Researcher: The target is a BTB domain-containing protein from Glomeromycetes: MTTTTTTTTTTQFLPLDQFVPDLQNVDFQGHLQLIDGIPINYILEKLHNLGPSYYNDKSTADTELHIKGYNKNPFFVHKEYLILQSNFFQKVFKNLTSGDVVTIGLPFPQNFEPILEYLYDGNDDKLYESLDADNYKKIWENVKYLGLGVKAVAVCEAFQEYSET

The starting nanobody is: QVQLQESGGGLVQAGGSLRLSCAASGSTSSVNFYGWYRQAPGKEREQVAGIFGDIFEVYADSVKGRFTISRDNDTVYLQMNSLKPEDTAVYYCAAATGEDWRSPSDMDYWGQGTQVTVSS

This is the structural model for those sequences.
Amino acid sequence: MTTTTTTTTTTQFLPLDQFVPDLQNVDFQGHLQLIDGIPINYILEKLHNLGPSYYNDKSTADTELHIKGYNKNPFFVHKEYLILQSNFFQKVFKNLTSGDVVTIGLPFPQNFEPILEYLYDGNDDKLYESLDADNYKKIWENVKYLGLGVKAVAVCEAFQEYSET
Amino acid sequence: QVQLQESGGGLVQAGGSLRLSCAASGSTSSVNFYGWYRQAPGKEREQVAGIFGDIFEVYADSVKGRFTISRDNDTVYLQMNSLKPEDTAVYYCAAATGEDWRSPSDMDYWGQGTQVTVSS
């Protein structure tokens, strides 16, 4: 693996944009992809380990995100967690600058937050455990709309198969 | 070709409201993004709000919670509430047919502008 990092032995804040170089034409379908010689799955592993500490943290977020029709807006988000895992957000964030406020629509606005948590922690089991008979099709439609990768789709498919047996 | 015509500007007291309209005509099906930009004297033109198809809306931090962009077919609106003297500028409607939408240089078509003046 080739790295260009300055390694430090002290506890310091690492800006999230140092983990994510500029992206073009990245495939988020679970295939191994390289960004500046580094596999994208390795980058995502590092981000997901940090994700719970950054989730919805206004002081570190670069974007204020509103979901049209949702009653618990806003979300304070970090582009790196979104653009690496969602074709939809890659398009939205292409031209955004820090401090922008974005409003998006979803097929099921009230079923957004489990997906956002998943983008931050990458926890398949937690996402699966959030599904029930009432919400799983709605979450699945949002996952498809947001263009998430094969792992998120597979969680929804596994729940459907379980519920049909 | 797309033609854009703004209307609805004028003089308003601080704290007041205005609604700008932008009528688009021509080959409007090619437009991906409509934006509202403003330019105060001696300042660079800045994007205040934009709408990308039926997908998302974006706002500058300076107008969040006060301005709302919307679109009904080929008419784009900017509802401006709680106006401040700092909002005084010529407001321009713009349209982009490509994927990029941030910079004034990304816009392919511009309206002639409408003056908004907010008095204290």

Modeller: All structures and binding effects here are computed, so read them as predictions, not measurements.

Researcher: Numbering sequentially along each chain, the first step is Arg102→Ser in the binder's CDR3. The arginine rests against target Asn95, hydrogen-bonds to its backbone and forms a salt bridge with target Asp100. Should this replacement go into affinity maturation?

Modeller: No, predicted binding falls sharply, and no reliable pose emerges. Serine probably lacks the reach and charge this site favors.

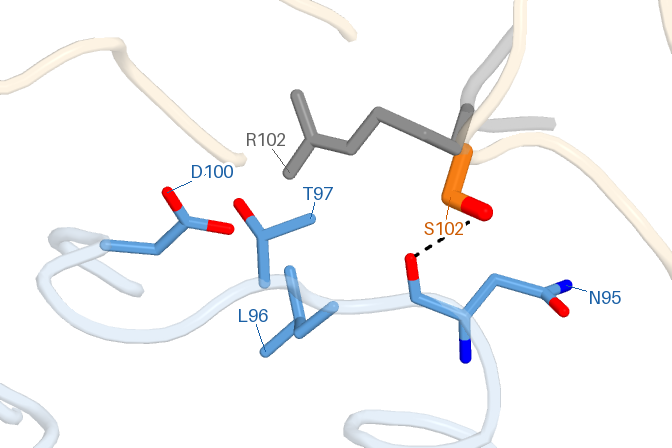
Arg102→Ser near target Asn95 and Asp100, with the old side chain gray, the new one orange and target residues blue. Here and below, any dashes link polar atoms that lie close in one sampled model; only those that persist from model to model count as bonds in the text.

Researcher: Binder Phe56, in CDR2, lies against target Val92 and Val102, while Glu99, in CDR3, grazes target Lys91, Lys94 and Asn95. What does Phe56→Tyr + Glu99→Thr + Arg102→Lys do to affinity?

Modeller: It greatly reduces predicted affinity. The binder's placement becomes uncertain, and no single replacement can be blamed.

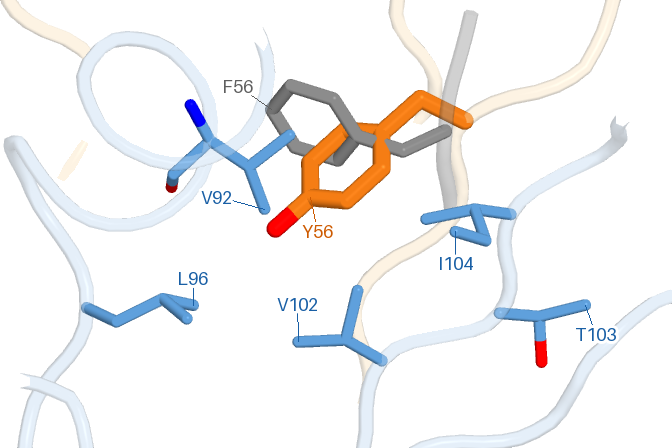
Phe56→Tyr, overlaid on the earlier pose, near target Val92 and Val102.

Researcher: Binder Glu57 forms a salt bridge with target Lys68 and a backbone hydrogen bond with target Thr103. How would you classify binding after Glu57→Ser?

Modeller: Strongly decreased, in the prediction. The backbone bond survives, but the salt bridge goes, as does binder Arg102's bond to target Asn95. The charge pair seems important.

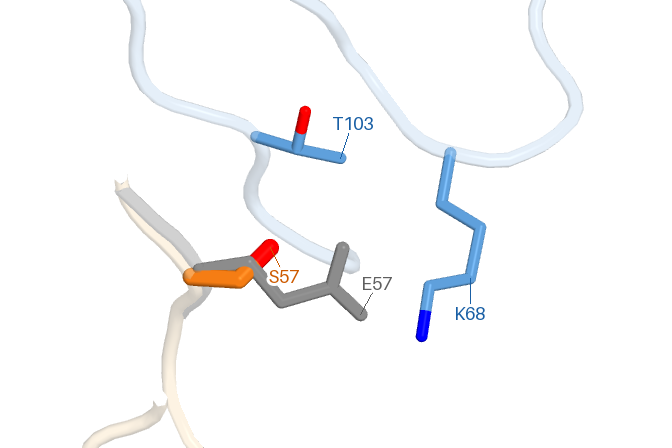
Glu57→Ser beside target Lys68 and Thr103.

Researcher: Back at the arginine touching target Asn95 and Asp100, does the binder attach better after Arg102→Thr?

Modeller: No, it is expected to attach far less well. There is no dependable pose, but threonine, short and neutral like serine, presumably cannot replace those contacts.

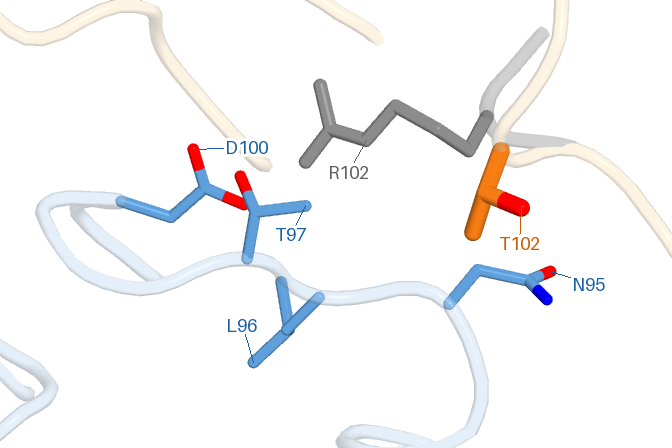
Arg102→Thr, overlaid on the earlier pose, near target Asn95 and Asp100.

Researcher: In CDR2, Ile55 touches target Phe88, Phe56 meets target Val92 and Val102, and Val58 meets target Leu96 and Asp100. Is Ile55→Leu + Phe56→Gly + Val58→Trp worth carrying forward?

Modeller: No, modelled binding suffers badly, with no convincing arrangement of the pair. Losing the ring may uncover hydrophobic surface, and tryptophan may crowd its neighbors, but these effects are not separated.

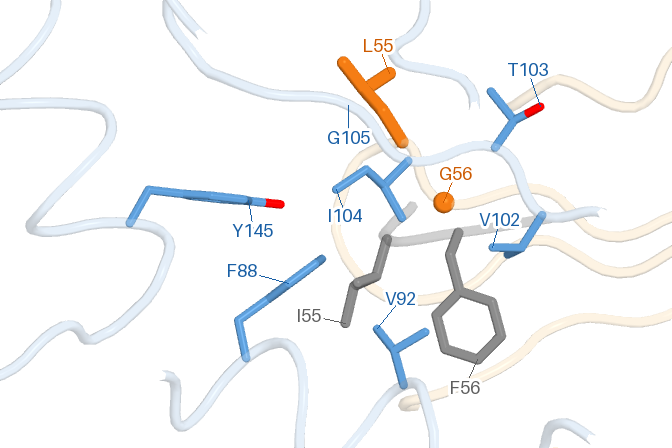
Ile55→Leu + Phe56→Gly near target Phe88, Val92 and Val102.

Researcher: Arg102→Phe puts a ring where the arginine meets target Asn95 and Asp100. What happens to affinity?

Modeller: Predicted affinity drops steeply, and the pose is again unreliable. Bulk alone apparently cannot substitute for a flexible, positively charged side chain.

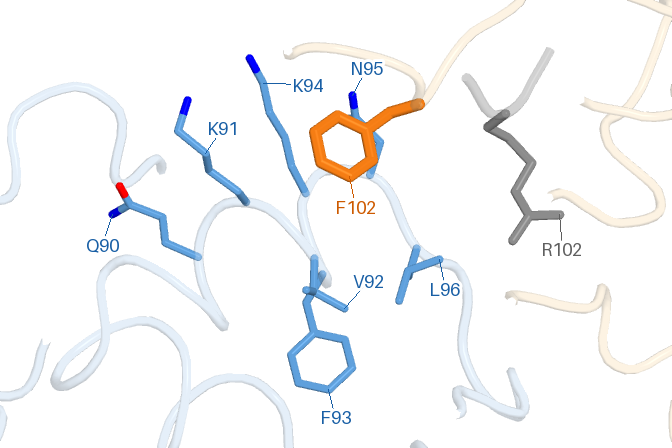
Arg102→Phe beside the target stretch from Gln90 to Leu96.

Researcher: Binder Phe52 leans on target Lys91, and binder Glu99 is peripheral. Binder Trp101 covers target Asn95 and Leu96, its backbone bonding to that asparagine. Classify the effect of Phe52→Leu + Glu99→Val + Trp101→Asp.

Modeller: Computed binding is greatly decreased, with no trustworthy pose. Removing aromatic surface is a plausible cause, though no replacement is isolated. The starting design remains the best design so far.

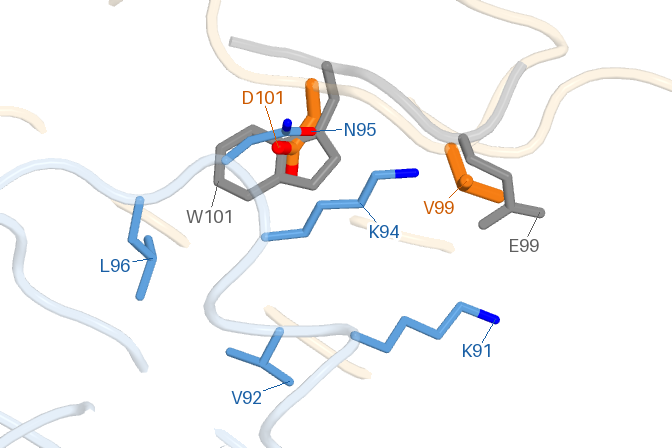
Trp101→Asp + Glu99→Val, overlaid on the earlier pose, near target Lys94, Asn95 and Leu96.

Researcher: Tyr59, in CDR2, pairs backbone to backbone with target Val101. Does the binder hold on better after Tyr59→Leu?

Modeller: Yes, it is predicted to, and this becomes the best design so far. The same backbone bond remains, so the contacts do not explain the gain.

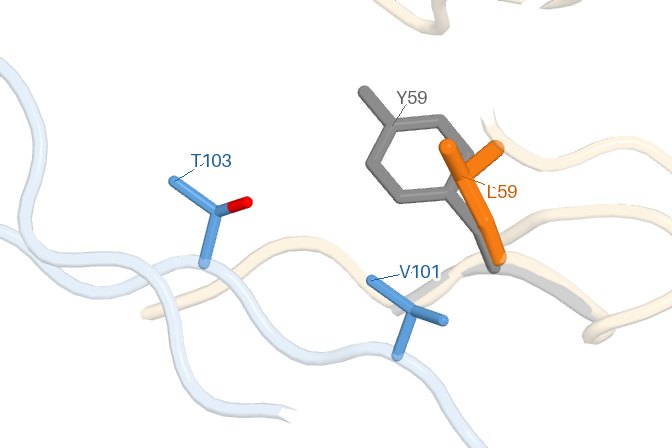
Tyr59→Leu beside target Val101 and Thr103.

Researcher: Binder Ile55 still touches target Phe88, Phe56 now meets target Val92 and Ile104, and Leu59 pairs with target Val101. Should Ile55→Val + Phe56→Gly + Leu59→His go forward?

Modeller: No, it severely undermines predicted binding. Valine and histidine keep their predecessors' contacts, but glycine only brushes target Thr103 and Ile104, and binder Phe52 leaves target Lys91. The missing ring is a likely contributor, though not isolated here.

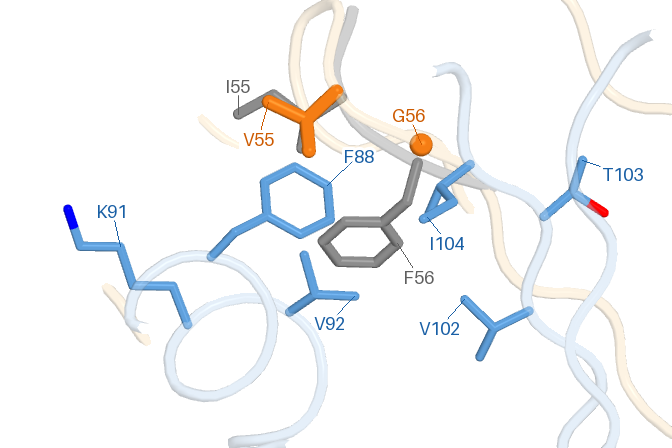
Ile55→Val + Phe56→Gly near target Phe88, Val92 and Ile104.

Researcher: At that backbone pairing with target Val101, what does Leu59→Val do to affinity?

Modeller: It leaves predicted affinity about the same, so leucine stays. The bond persists, and either aliphatic side chain seems acceptable.

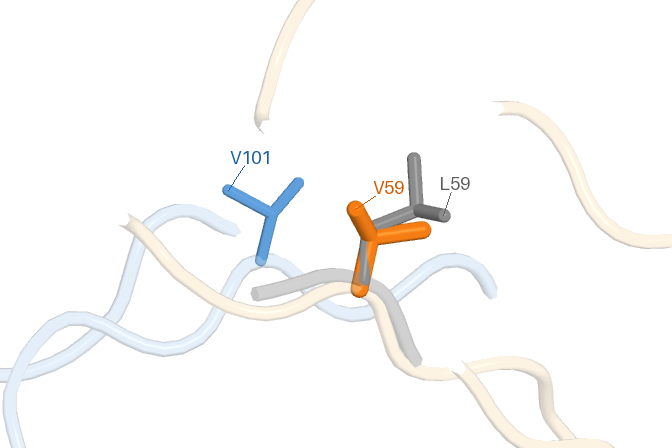
Leu59→Val beside target Val101.

Researcher: Phe56→Tyr, now alone, adds a hydroxyl to the ring lying on target Val92 and Ile104. Is binding increased, decreased or unchanged?

Modeller: Increased in the model, so Tyr56 joins Leu59 in the best design so far. The ring meets target Val92 and Val102, binder Glu99 gains a backbone hydrogen bond to target Asn95, and binder Arg102 reaches target Thr97. The hydroxyl has no evident partner, so the benefit may come from a subtle reseating.

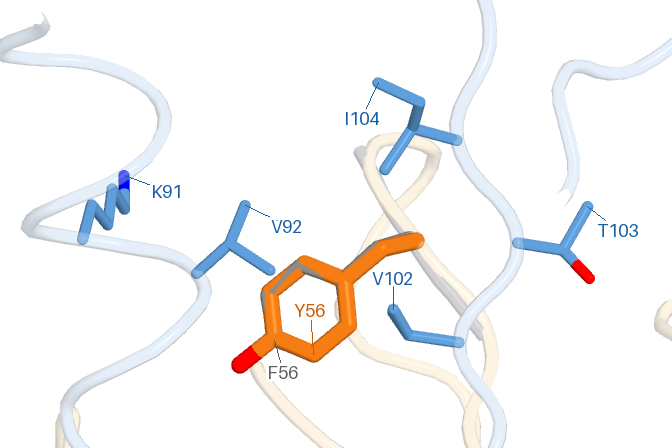
Phe56→Tyr among target Val92, Val102 and Ile104.

Researcher: The next step is Ile55→Arg + Leu59→Val + Arg102→Lys. The isoleucine touches target Phe88, the leucine target Val101, and the arginine target Asn95, Thr97 and Asp100. Does the binder attach better?

Modeller: Yes, predicted attachment improves, and all three enter the best design so far. Arg55 keeps target Phe88 and adds a backbone bond with target Gly105, while Val59 keeps its pairing. Lys102 holds target Asn95 by packing and a backbone bond, without the salt bridge.

Elsewhere, binder Tyr56 gains target Phe88, and framework Asp61 gains target Gly99 and Asp100. Binder Val58 loses target Asp100, and binder Glu99 loses its bond to target Asn95. Extended backbone pairing may explain the gain, but the credit belongs to the combination.

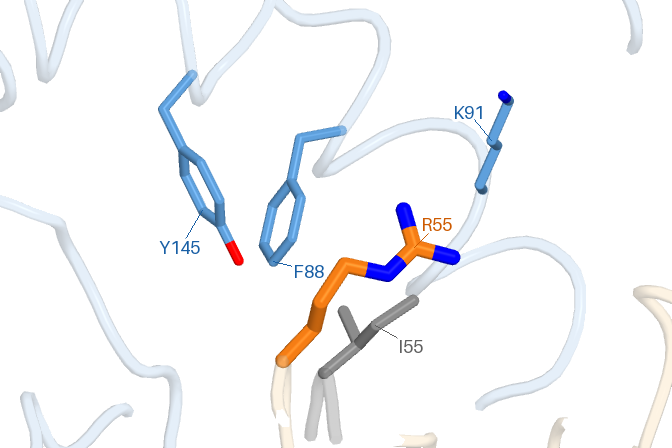
Ile55→Arg near target Phe88, Lys91 and Tyr145.

Researcher: Binder Tyr56 now nestles against target Phe88, Val92 and Ile104. Does Tyr56→Trp belong in affinity maturation?

Modeller: No, expected binding is much weaker. Tryptophan touches the same residues, but binder Asp100 and Trp101 lose their hydrogen bonds to target Asn95. Binder Val58 trades target Leu96 for target Asp100, and binder Lys102 gains bonds to target Thr97 and Asp100. The larger ring may push the interface out of position.

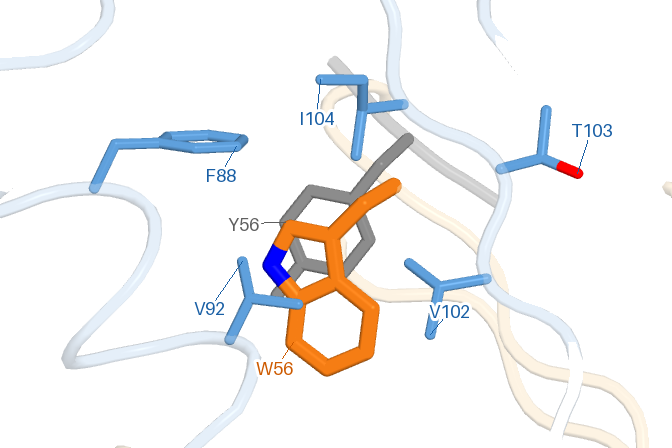
Tyr56→Trp against target Phe88, Val92 and Ile104.

Researcher: On that same hydrophobic patch, how does Tyr56→Pro affect affinity?

Modeller: It sharply lowers computed affinity and leaves the pose unresolved. Proline removes the aromatic surface and could distort the backbone that pairs with the target's strand.

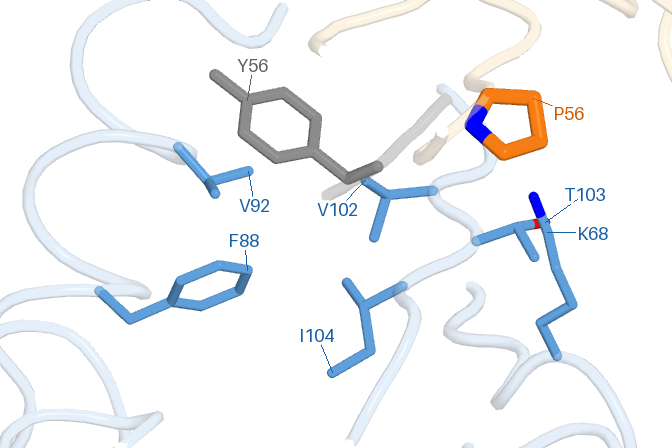
Tyr56→Pro, overlaid on the earlier pose, near target Phe88, Val92 and Ile104.

Researcher: Tyr56→Phe takes the hydroxyl off the ring on that patch. How do you classify it?

Modeller: Predicted binding is decreased. The ring keeps target Val92 and Ile104 but loses target Phe88. Binder Asp100 and Lys102 lose hydrogen bonds to target Asn95, although the lysine gains target Thr97 and Asp100. Tyrosine again seems to seat the binder better.

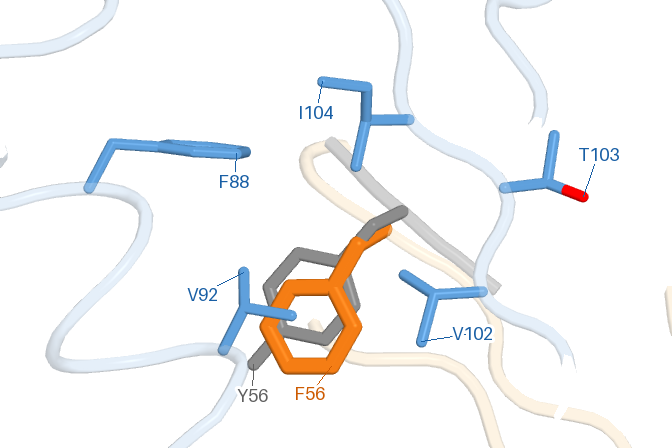
Tyr56→Phe near target Phe88, Val92 and Ile104.

Researcher: Asp106, in CDR3, only skims target Asn95. Is attachment better after Asp106→Val?

Modeller: No, it is predicted to be far worse. Valine makes no lasting target contact, and binder Asp100 loses its bond to target Asn95, while binder Lys102 gains target Thr97 and Asp100. Asp106 may help shape the loop, since its direct contact hardly explains such a loss.

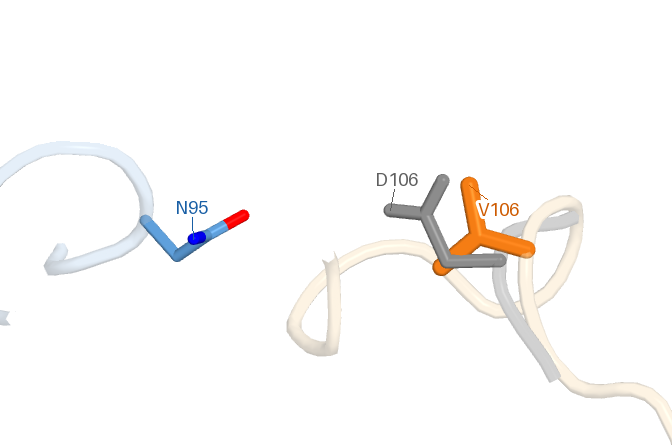
Asp106→Val near target Asn95.

Researcher: Binder Arg55 contacts target Phe88 and Gly105, Trp101 covers target Asn95 and Leu96, and Lys102 also rests on that asparagine. What does Arg55→Asn + Trp101→Leu + Lys102→Gln do to affinity?

Modeller: Modelled affinity falls a long way. All three positions keep their backbone bonds but lose their packing, and binder Asp100 releases target Asn95. A new hydrogen bond from Asn55 to target Tyr145 apparently cannot compensate, though each replacement's share is unknown.

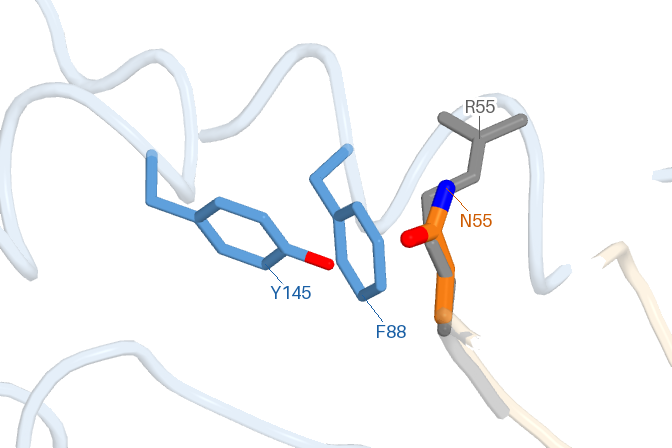
Arg55→Asn near target Phe88 and Tyr145.

Researcher: Binder Lys102 lies against target Asn95 and bonds to it through the backbone. Which way does binding move with Lys102→Asn?

Modeller: Down, according to the prediction, so lysine stays. Asparagine keeps both contacts, but binder Asp100 loses its bond to target Asn95. A long, positive side chain may help organize this loop.

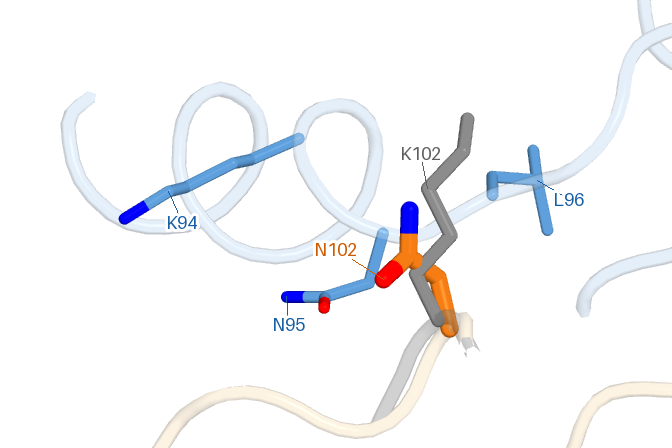
Lys102→Asn beside target Lys94, Asn95 and Leu96.

Researcher: Which design is best overall?

Modeller: The one carrying Ile55→Arg + Phe56→Tyr + Tyr59→Val + Arg102→Lys, which has a confidently modelled interface and is predicted to bind far better than the start: QVQLQESGGGLVQAGGSLRLSCAASGSTSSVNFYGWYRQAPGKEREQVAGIFGDRYEVVADSVKGRFTISRDNDTVYLQMNSLKPEDTAVYYCAAATGEDWKSPSDMDYWGQGTQVTVSS

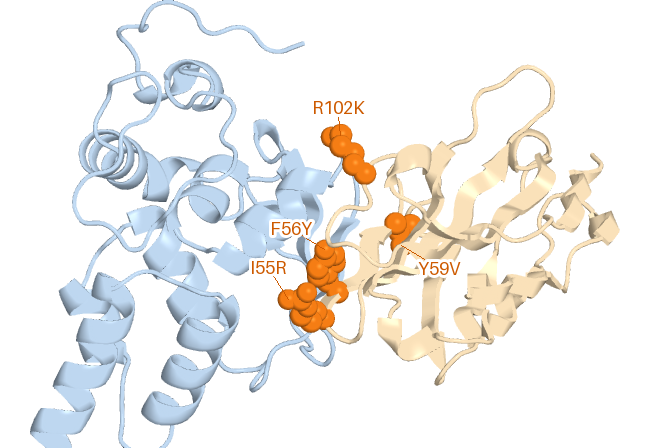
The final complex, with the target pale blue, the binder pale orange and side chains that differ from the start as orange spheres.

Researcher: What does this target want from a binder?

Modeller: The predictions favor a CDR2 whose backbone pairs with target Gly105, Thr103 and Val101 through binder positions 55, 57 and 59. They favor tyrosine at 56 against target Phe88, Val92 and Ile104, glutamate at 57 opposite target Lys68, and leucine or valine at 59. Arg55 is supported only as part of a combination. Binder Val58 adds hydrophobic packing, and framework Lys64 forms a salt bridge with target Glu64, though neither is varied alone.

In CDR3, they favor binder Asp100, Trp101 and a long, positive residue at 102 gathered around target Asn95, with that aspartate also pairing with target Lys94. They argue against neutral residues at 102, tryptophan or proline at 56 and probably glycine too, and giving up the acidic side chain at 57 or 106.